# Reading an antibody interface with a DUF551 protein

The starting design is an antibody Fv that sits against a DUF551 domain-containing protein from Enterobacterales, using loops from both its heavy chain (HC) and light chain (LC).

Target: MQGTNWVKVSERLPENGEQVLVVDIDGFIYLATHEYCSFQIITKEDGELIETVARFVTHWMPLPPIPEGE

Starting design: VH: EVQLVQSGAEVKKPGESLKISCKGSGYTSTNYYDGWVRQMPGKGLEWMGYIVPYRNKTRYSEKFKVQVTISADKSISTAYLQWSSLKASDTAMYYCARGDRFEGSPDSDFVWGQGTLVTVSS VL: DIVMTQTPLSLSVTPGQPASISCRSSQSLLDYNGKNQLHWYLQKPGQSPQLLIYEASNRASGVPDRFSGSGSGTDFTLKISRVEAEDVGVYYCMQELTSIPTFGQGTKVEIK

Predicted starting complex, target first:
């Protein structure tokens, strides 16, 4: 039993402007920023970075703490 | 401009194997997925499954799960649909359709291939 | 699987008259963005499907304004205000809420 804090988008959304981890319908995890019910991501098109919207997010969670160490 | 070009029509006998292809051009995203849609003669459209080549993820509709194999070669932007042993009931038009999991444009439209007619008869 | 049910399955229309096609889903197509993941396609004879309406009500690029979509949740409608000869074909609703989409059975539109 995995004890992660994944939250279903159908239950609760992050705060606006919050950067979170998301998982999509295909099971892929990536970084997104939540704004007004949209999950914004940066992707690469034609060699250029662009901002776009992920359509098929199922769950999100807060970013894990940065590991301590050297 | 984005295009999908499918391999040519096939006439086969029951029990034979077959692999048909769908080659994309002009597509710059690596987050595309290639789906296959069956249309039996005089019938509607049915999604069979898809592959996400750059994520090596494949999914099948439950109806088609053991009927076909979907694969891809991302180095040549080509998706494949194959049967190990064709049946007469596999006679249909097969379309490929390319979509994207991200909203890259306002109407996020699939790009459709021209179709491959597969006829399986004795 | 989300089941998509179209009515009618066949429609014969006098040129210049309106047409209306209904699509019902077995569950709500409204996503977390408040957008209905319901699209309408036209397959003209001998052609691949082409997008008419996306997200229930938005016309795709190049689609004439005589085509309109409405509805939300589980009940959706495509309307053609004045049917023209070029509108002949089979119309499909399709849900894109799940990883593998599903089509309705199709509605064949003919000119009488």
């Amino acid at each position: 039993m995995q004890g992660t804090n994944w939250v279903k988008v159908s239950e609760r959304l992050p705060e606006n402007g919050e950067q979170v981890l998301v998982v999509d319908i295909d099971g892929f995890i990536y970084l997104a920023t939540h704004e007004y019910c949209s999950f914004q991501i940066i992707t690469k098109e034609d060699g250029e970075l662009i901002e776009t919207v992920a359509r098929f997010v199922t769950h999100w969670m807060p970013l894990p703490p940065i590991p301590e160490g050297e | 401009e984005v295009q999908l070009v499918q391999s040519g029509a096939e006439v086969k006998k029951p029990g034979e194997s077959l692999k048909i292809s769908c080659k994309g051009s002009g597509y710059t995203s690596t987050n595309y997925y290639d789906g296959w849609v069956r249309q039996m003669p005089g019938k509607g459209l049915e999604w069979m499954g898809y592959i996400v080549p750059y994520r090596n993820k494949t999914r099948y509709s439950e109806k088609f799960k053991v009927q076909v194999t979907i694969s891809a070669d991302k180095s040549i932007s080509t998706a494949y649909l194959q049967w190990s042993s064709l049946k007469a009931s596999d006679t249909a038009m097969y379309y490929c359709a390319r979509g994207d999991r991200f909203e890259g444009s306002p109407d996020s439209d699939f790009v459709w291939g021209q179709g491959t007619l597969v006829t399986v008869s004795s | 699987d989300i089941v998509m049910t179209q009515t009618p399955l066949s429609l014969s229309v006098t040129p210049g008259q309106p047409a209306s096609i209904s699509c019902r889903s077995s569950q709500s197509l409204l996503d977390y963005n408040g957008k209905n993941q319901l699209h309408w396609y036209l397959q003209k004879p001998g052609q691949s499907p082409q997008l008419l309406i996306y997200e229930a009500s938005n016309r795709a690029s190049g689609v004439p304004d005589r085509f309109s979509g409405s509805g939300s949740g589980t009940d959706f409608t495509l309307k053609i205000s004045r049917v023209e000869a070029e509108d002949v074909g089979v119309y499909y609703c399709m849900q894109e809420l799940t990883s593998i989409p599903t089509f309705g059975q199709g509605t064949k539109v003919e000119i009488k």

All structures and binding effects here are computed, not measured. Numbering is sequential along each chain, and residues without HC or LC belong to the target.

HC Y50, HC R59 and HC R101 gather around target D26, while HC F102 rests on target Y30, I41 and T52. LC E96 pairs with target R55, and LC Y32 covers target V9, C37, F39 and V57.

## Step 1: HC R101V

How does HC R101V compare with the starting design in affinity? The two are predicted to match closely, so the start remains the running best. In CDR-H3, valine gives up arginine's salt bridge to D26, backbone hydrogen bond to R55 and contact with F56. New interactions, including a bridge from HC R55 to target D26, may compensate.

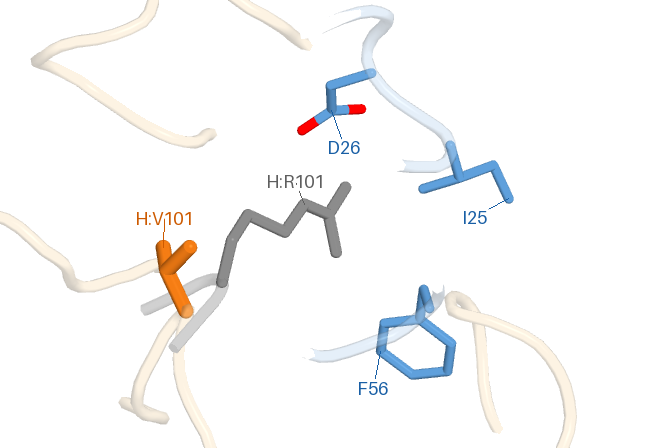
HC R101V near target I25, D26 and F56, with the old side chain gray, the new one orange and target residues blue. In every panel, a dashed line is a polar contact in that particular model; a bond that most other predictions lack is treated as absent in the text.

## Step 2: HC K57F

Would HC K57F give a better binder? Yes, by prediction, and it is carried forward. Both side chains lie against D26 and F28 from CDR-H2, but a phenyl ring probably suits the aromatic F28 better than a flexible, charged lysine does.

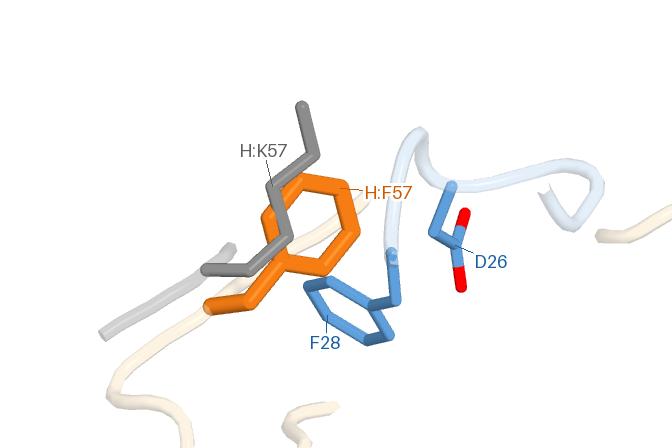
HC K57F beside target D26 and F28.

## Step 3: HC R59Y

Is HC R59Y favourable or unfavourable for binding? It is computed to be unfavourable and is dropped. The CDR-H2 arginine bonds to the I25 backbone and pairs with D26, whereas tyrosine finds no lasting contact.

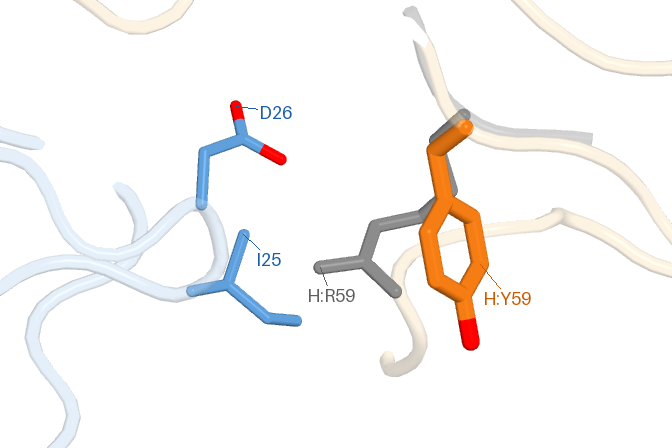
HC R59Y beside target I25 and D26.

## Step 4: HC R55F + LC E96D

How does HC R55F + LC E96D compare with the running best? Its predicted binding falls far short. Beforehand, HC R55 in CDR-H2 leans on target F28, and LC E96 in CDR-L3 engages target R55 and F56. The variant cannot be placed reliably, so contacts cannot explain the loss, and neither mutation can be blamed alone.

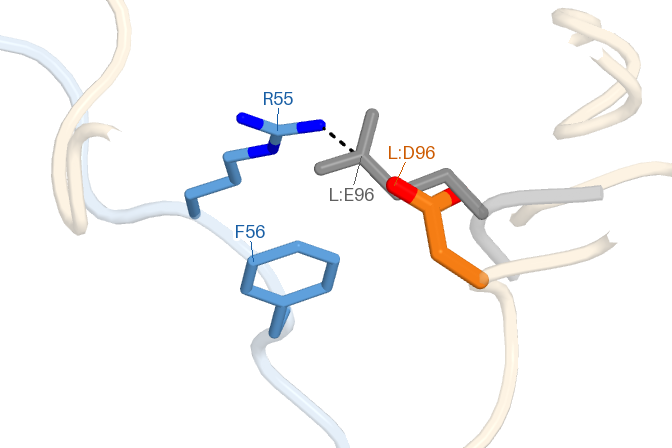
LC E96D beside target R55 and F56.

## Step 5: HC E103Y + LC E96D

Would ordering HC E103Y + LC E96D bring a better binder? No, an equivalent one is expected, and neither mutation is kept. In CDR-H3, tyrosine only grazes the target where glutamate's backbone bonds to T52 and V53. LC D96 loses F56 but retains the salt bridge to target R55, suggesting that a shorter acid can serve.

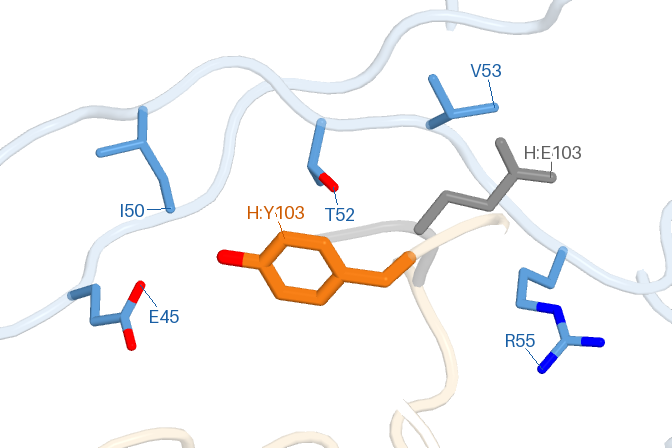
HC E103Y among target E45, I50, T52, V53 and R55.

## Step 6: LC N33F

Does LC N33F help or hinder binding? It is predicted to hinder, so asparagine stays. That CDR-L1 residue only brushes C37, while phenylalanine spreads across L13, H34, C37, S38 and F39. The added contacts do not explain the loss, and they show that touching more surface need not help.

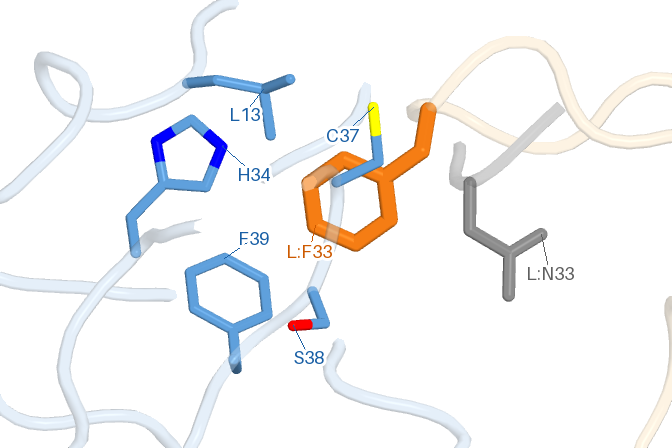
LC N33F among target L13, H34, C37, S38 and F39.

## Step 7: LC D31E

Where does LC D31E stand against the running best? It comes out ahead in modelled affinity and is kept. Aspartate in CDR-L1 has no stable target contact, and the longer glutamate just reaches F56. Elsewhere, HC N31 gains a hydrogen bond to T43 and LC Y32 leaves V57, so the benefit may be indirect.

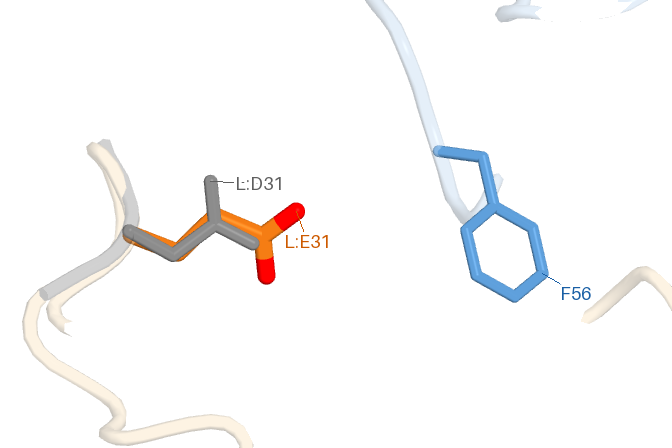
LC D31E near target F56.

## Step 8: LC E96S

Would LC E96S make a better binder? No, a worse one is predicted, and glutamate stays. Serine loses the salt bridge to target R55 and scarcely meets F56. The backbone bonds from HC D100 and HC R101 to that arginine also vanish, suggesting that the acid holds it in place for CDR-H3.

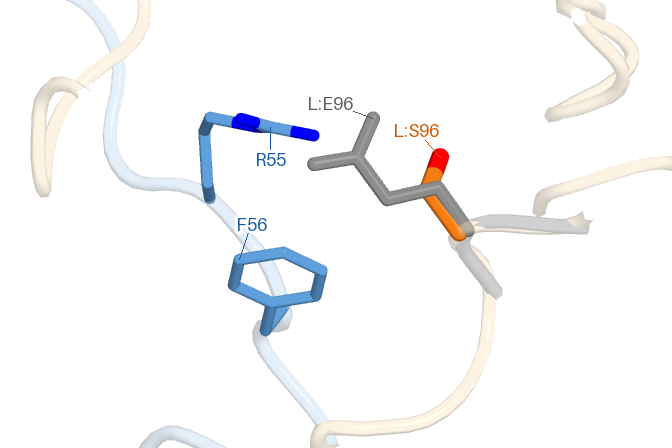
LC E96S beside target R55 and F56.

## Step 9: LC S99R

Is LC S99R favourable or unfavourable? Neither: it looks neutral in the prediction and is set aside. This CDR-L3 position trades contact with I25 for salt bridges to D24 and D26 and contact with F56. However, HC R101 loses its bridges to those same acids, so one arginine may simply replace another.

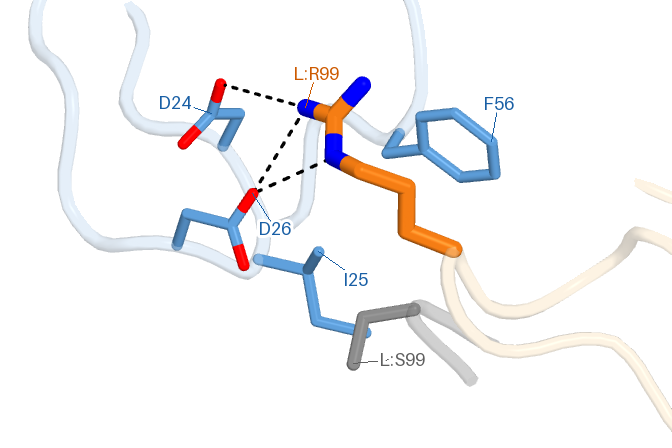
LC S99R among target D24, I25, D26 and F56.

## Step 10: HC V52I + HC R101Y

How does HC V52I + HC R101Y compare in affinity? It is predicted to outperform the running best, and both mutations are carried forward. Isoleucine keeps valine's contact with F28. Tyrosine replaces arginine's salt bridges to D24 and D26 with hydrogen bonds and lies against D24, F28 and F56. CDR-H1 also gains bonds to E45 while losing one to T43. Neither mutation can take the credit alone.

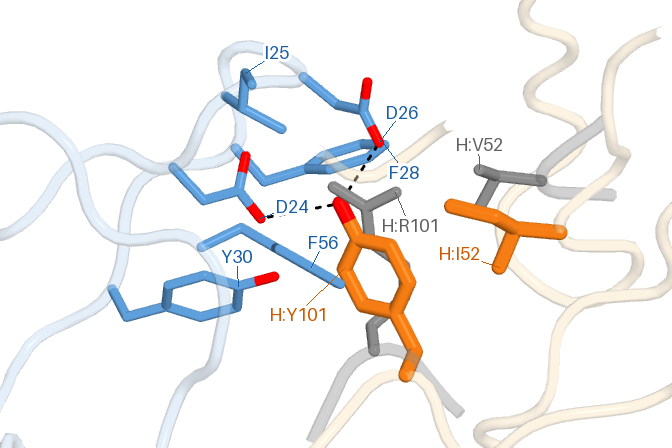
HC V52I + HC R101Y among target D24, I25, D26, F28, Y30 and F56.

## Step 11: HC Y101K

Would ordering HC Y101K improve the binder? No, weaker binding is expected, so tyrosine stays. Lysine forms salt bridges to D24 and D26 but lacks the ring's contacts with F28 and F56. Complementary charge alone seems a poor substitute in this partly aromatic patch.

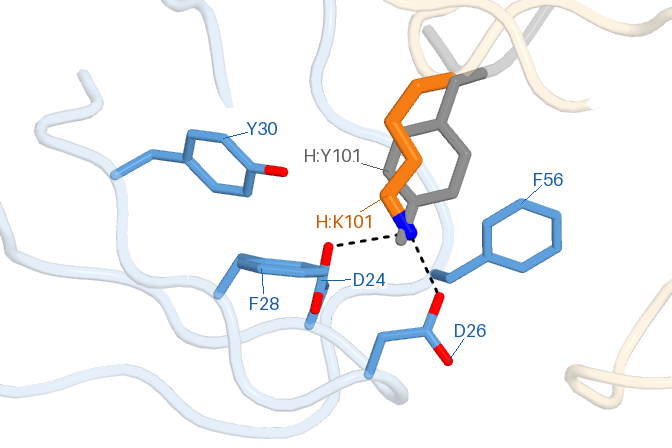
HC Y101K among target D24, D26, F28, Y30 and F56.

## Step 12: HC F57Y

Does HC F57Y favour or disfavour binding? Its computed effect is neutral, and phenylalanine stays. Both rings rest on D26 and F28. Tyrosine adds a hydrogen bond to D26, which perhaps only repays the cost of taking its hydroxyl out of water.

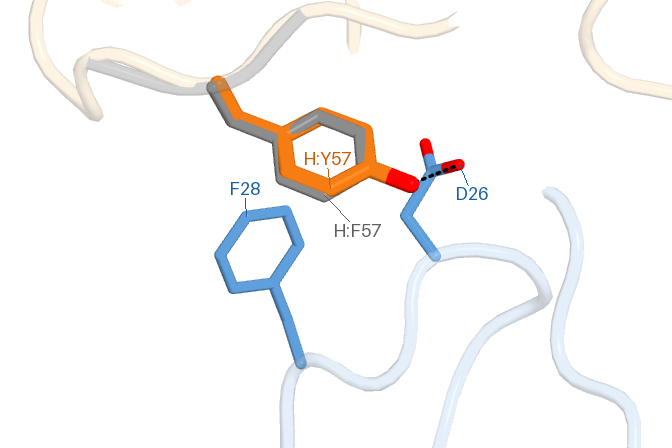
HC F57Y beside target D26 and F28.

## Step 13: HC R59G

How does HC R59G measure up to the running best? Predicted affinity is about the same, and arginine stays. Glycine loses the bonds to I25 and D26, while new hydrogen bonds join LC S99 to D26 and HC T30 to the K44 backbone. Arginine thus looks dispensable here, and tyrosine's earlier penalty may reflect its bulk or its different neighbours.

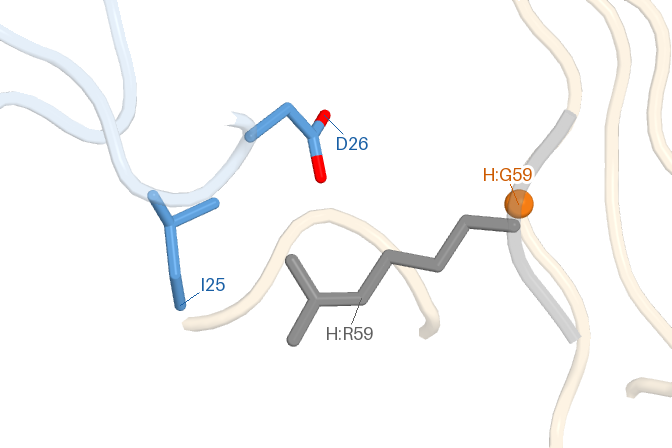
HC R59G beside target I25 and D26.

## Step 14: HC S29N

Would HC S29N deliver a better binder? No, it is modelled as equivalent and is not kept. In CDR-H1, serine's hydrogen bond to E45 gives way to simple contact by asparagine, suggesting that this particular bond matters little.

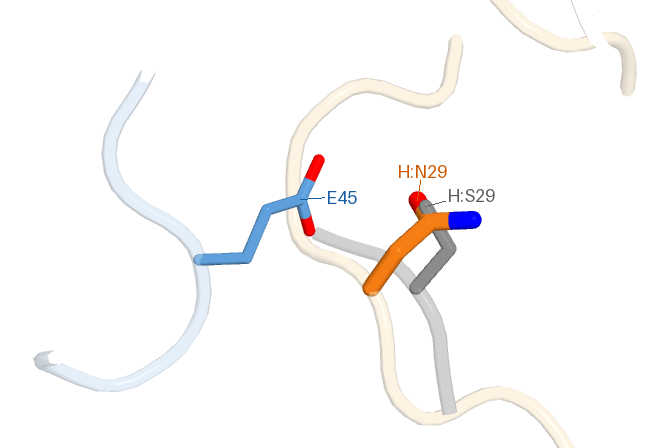
HC S29N beside target E45.

## Step 15: HC Y33R

Is HC Y33R good or bad for binding? Neither, by prediction, so tyrosine stays. This CDR-H1 residue only skims target R55 and F56. Arginine settles against F56 but brings its positive charge near target R55, and the two effects may cancel.

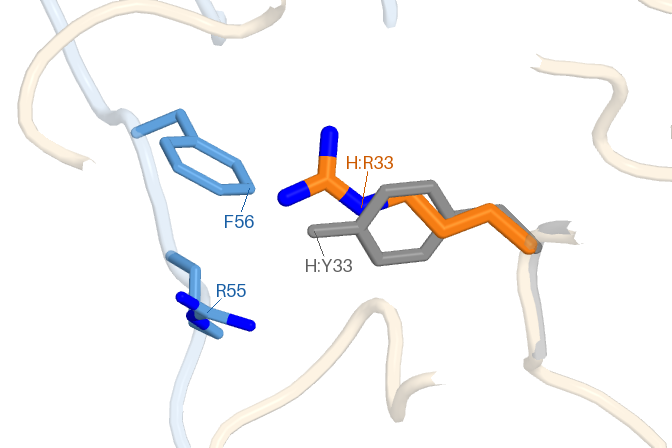
HC Y33R beside target R55 and F56.

## Step 16: HC I52R

How does HC I52R fare against the running best? It falls short in predicted affinity and is dropped. Arginine keeps the F28 contact and adds salt bridges to D24 and D26 and a hydrogen bond to Y30. Yet HC T30 loses its bonds to E45 and HC R55 no longer rests on target Y30, so fitting the longer side chain may disturb nearby loops.

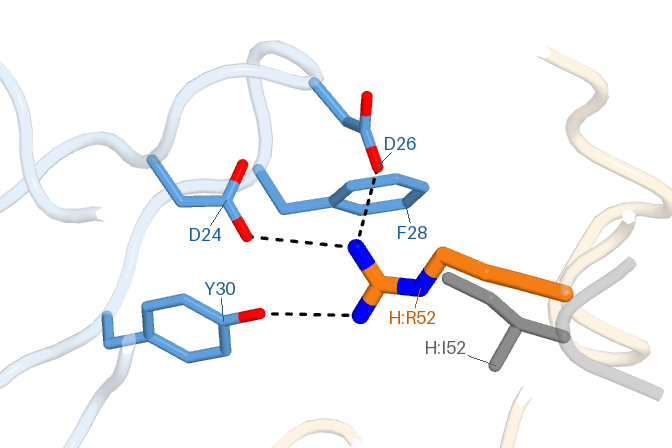
HC I52R among target D24, D26, F28 and Y30.

## Step 17: LC N33I

Would LC N33I yield a better binder? No, the prediction is for a worse one, and asparagine stays. It now sits against C37, which isoleucine hardly reaches. Since phenylalanine also fares worse, this position may prefer a small polar residue.

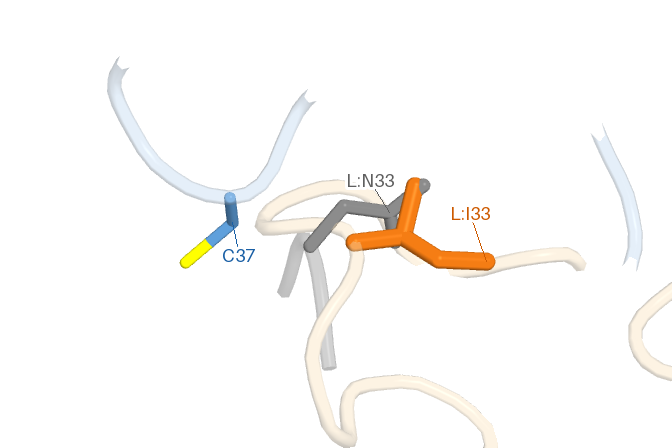
LC N33I beside target C37.

## Step 18: LC S99R

Is LC S99R favourable or unfavourable on the present running best? It is predicted to be favourable and is kept. Arginine preserves serine's contact with F56 and adds salt bridges to D24 and D26, despite lying near the positive target R55 and costing HC Y101 some packing. Unlike in step 9, there is no HC R101 competing for these acids, which plausibly explains the difference.

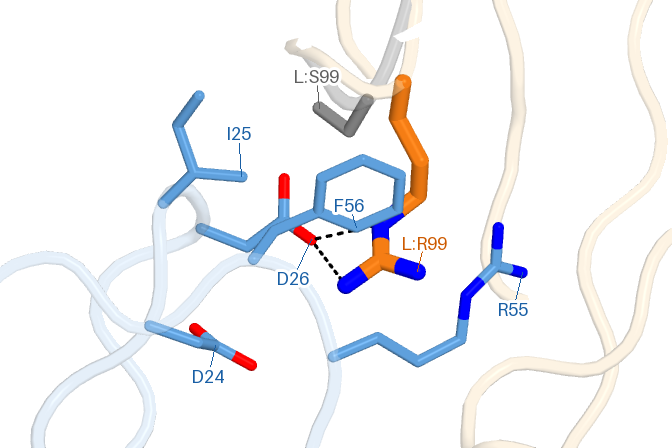
LC S99R among target D24, I25, D26, R55 and F56.

## What this target wants from a binder

The best design overall carries HC V52I + HC K57F + HC R101Y + LC D31E + LC S99R. It is predicted to bind far better than the start, with a confidently modelled interface.

Final design: VH: EVQLVQSGAEVKKPGESLKISCKGSGYTSTNYYDGWVRQMPGKGLEWMGYIIPYRNFTRYSEKFKVQVTISADKSISTAYLQWSSLKASDTAMYYCARGDYFEGSPDSDFVWGQGTLVTVSS VL: DIVMTQTPLSLSVTPGQPASISCRSSQSLLEYNGKNQLHWYLQKPGQSPQLLIYEASNRASGVPDRFSGSGSGTDFTLKISRVEAEDVGVYYCMQELTRIPTFGQGTKVEIK

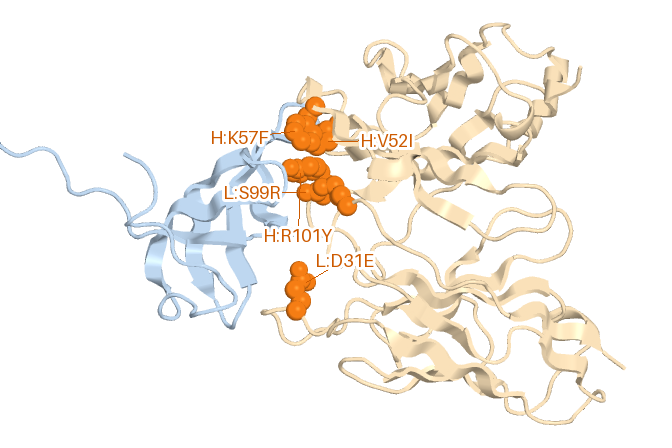
The final complex, with the target pale blue, the binder pale orange and the side chains that differ from the start as orange spheres.

The predictions favour mixed chemistry around target D24, D26 and F28: an aromatic ring at HC 57, a branched hydrophobic residue at HC 52 together with tyrosine at HC 101, and, alongside that tyrosine, arginine at LC 99. They also favour an acid at LC 96 facing target R55, and glutamate over aspartate at LC 31. HC F102 and LC Y32 cover hydrophobic patches, though no step tests them.

The predictions argue against large hydrophobic residues at LC 33, tyrosine at HC 59, serine at LC 96 and the pair HC R55F + LC E96D. They also discourage adding positive charge wherever the target's acids are within reach: arginine at HC 52 and lysine at HC 101 both form salt bridges, yet both weaken computed binding.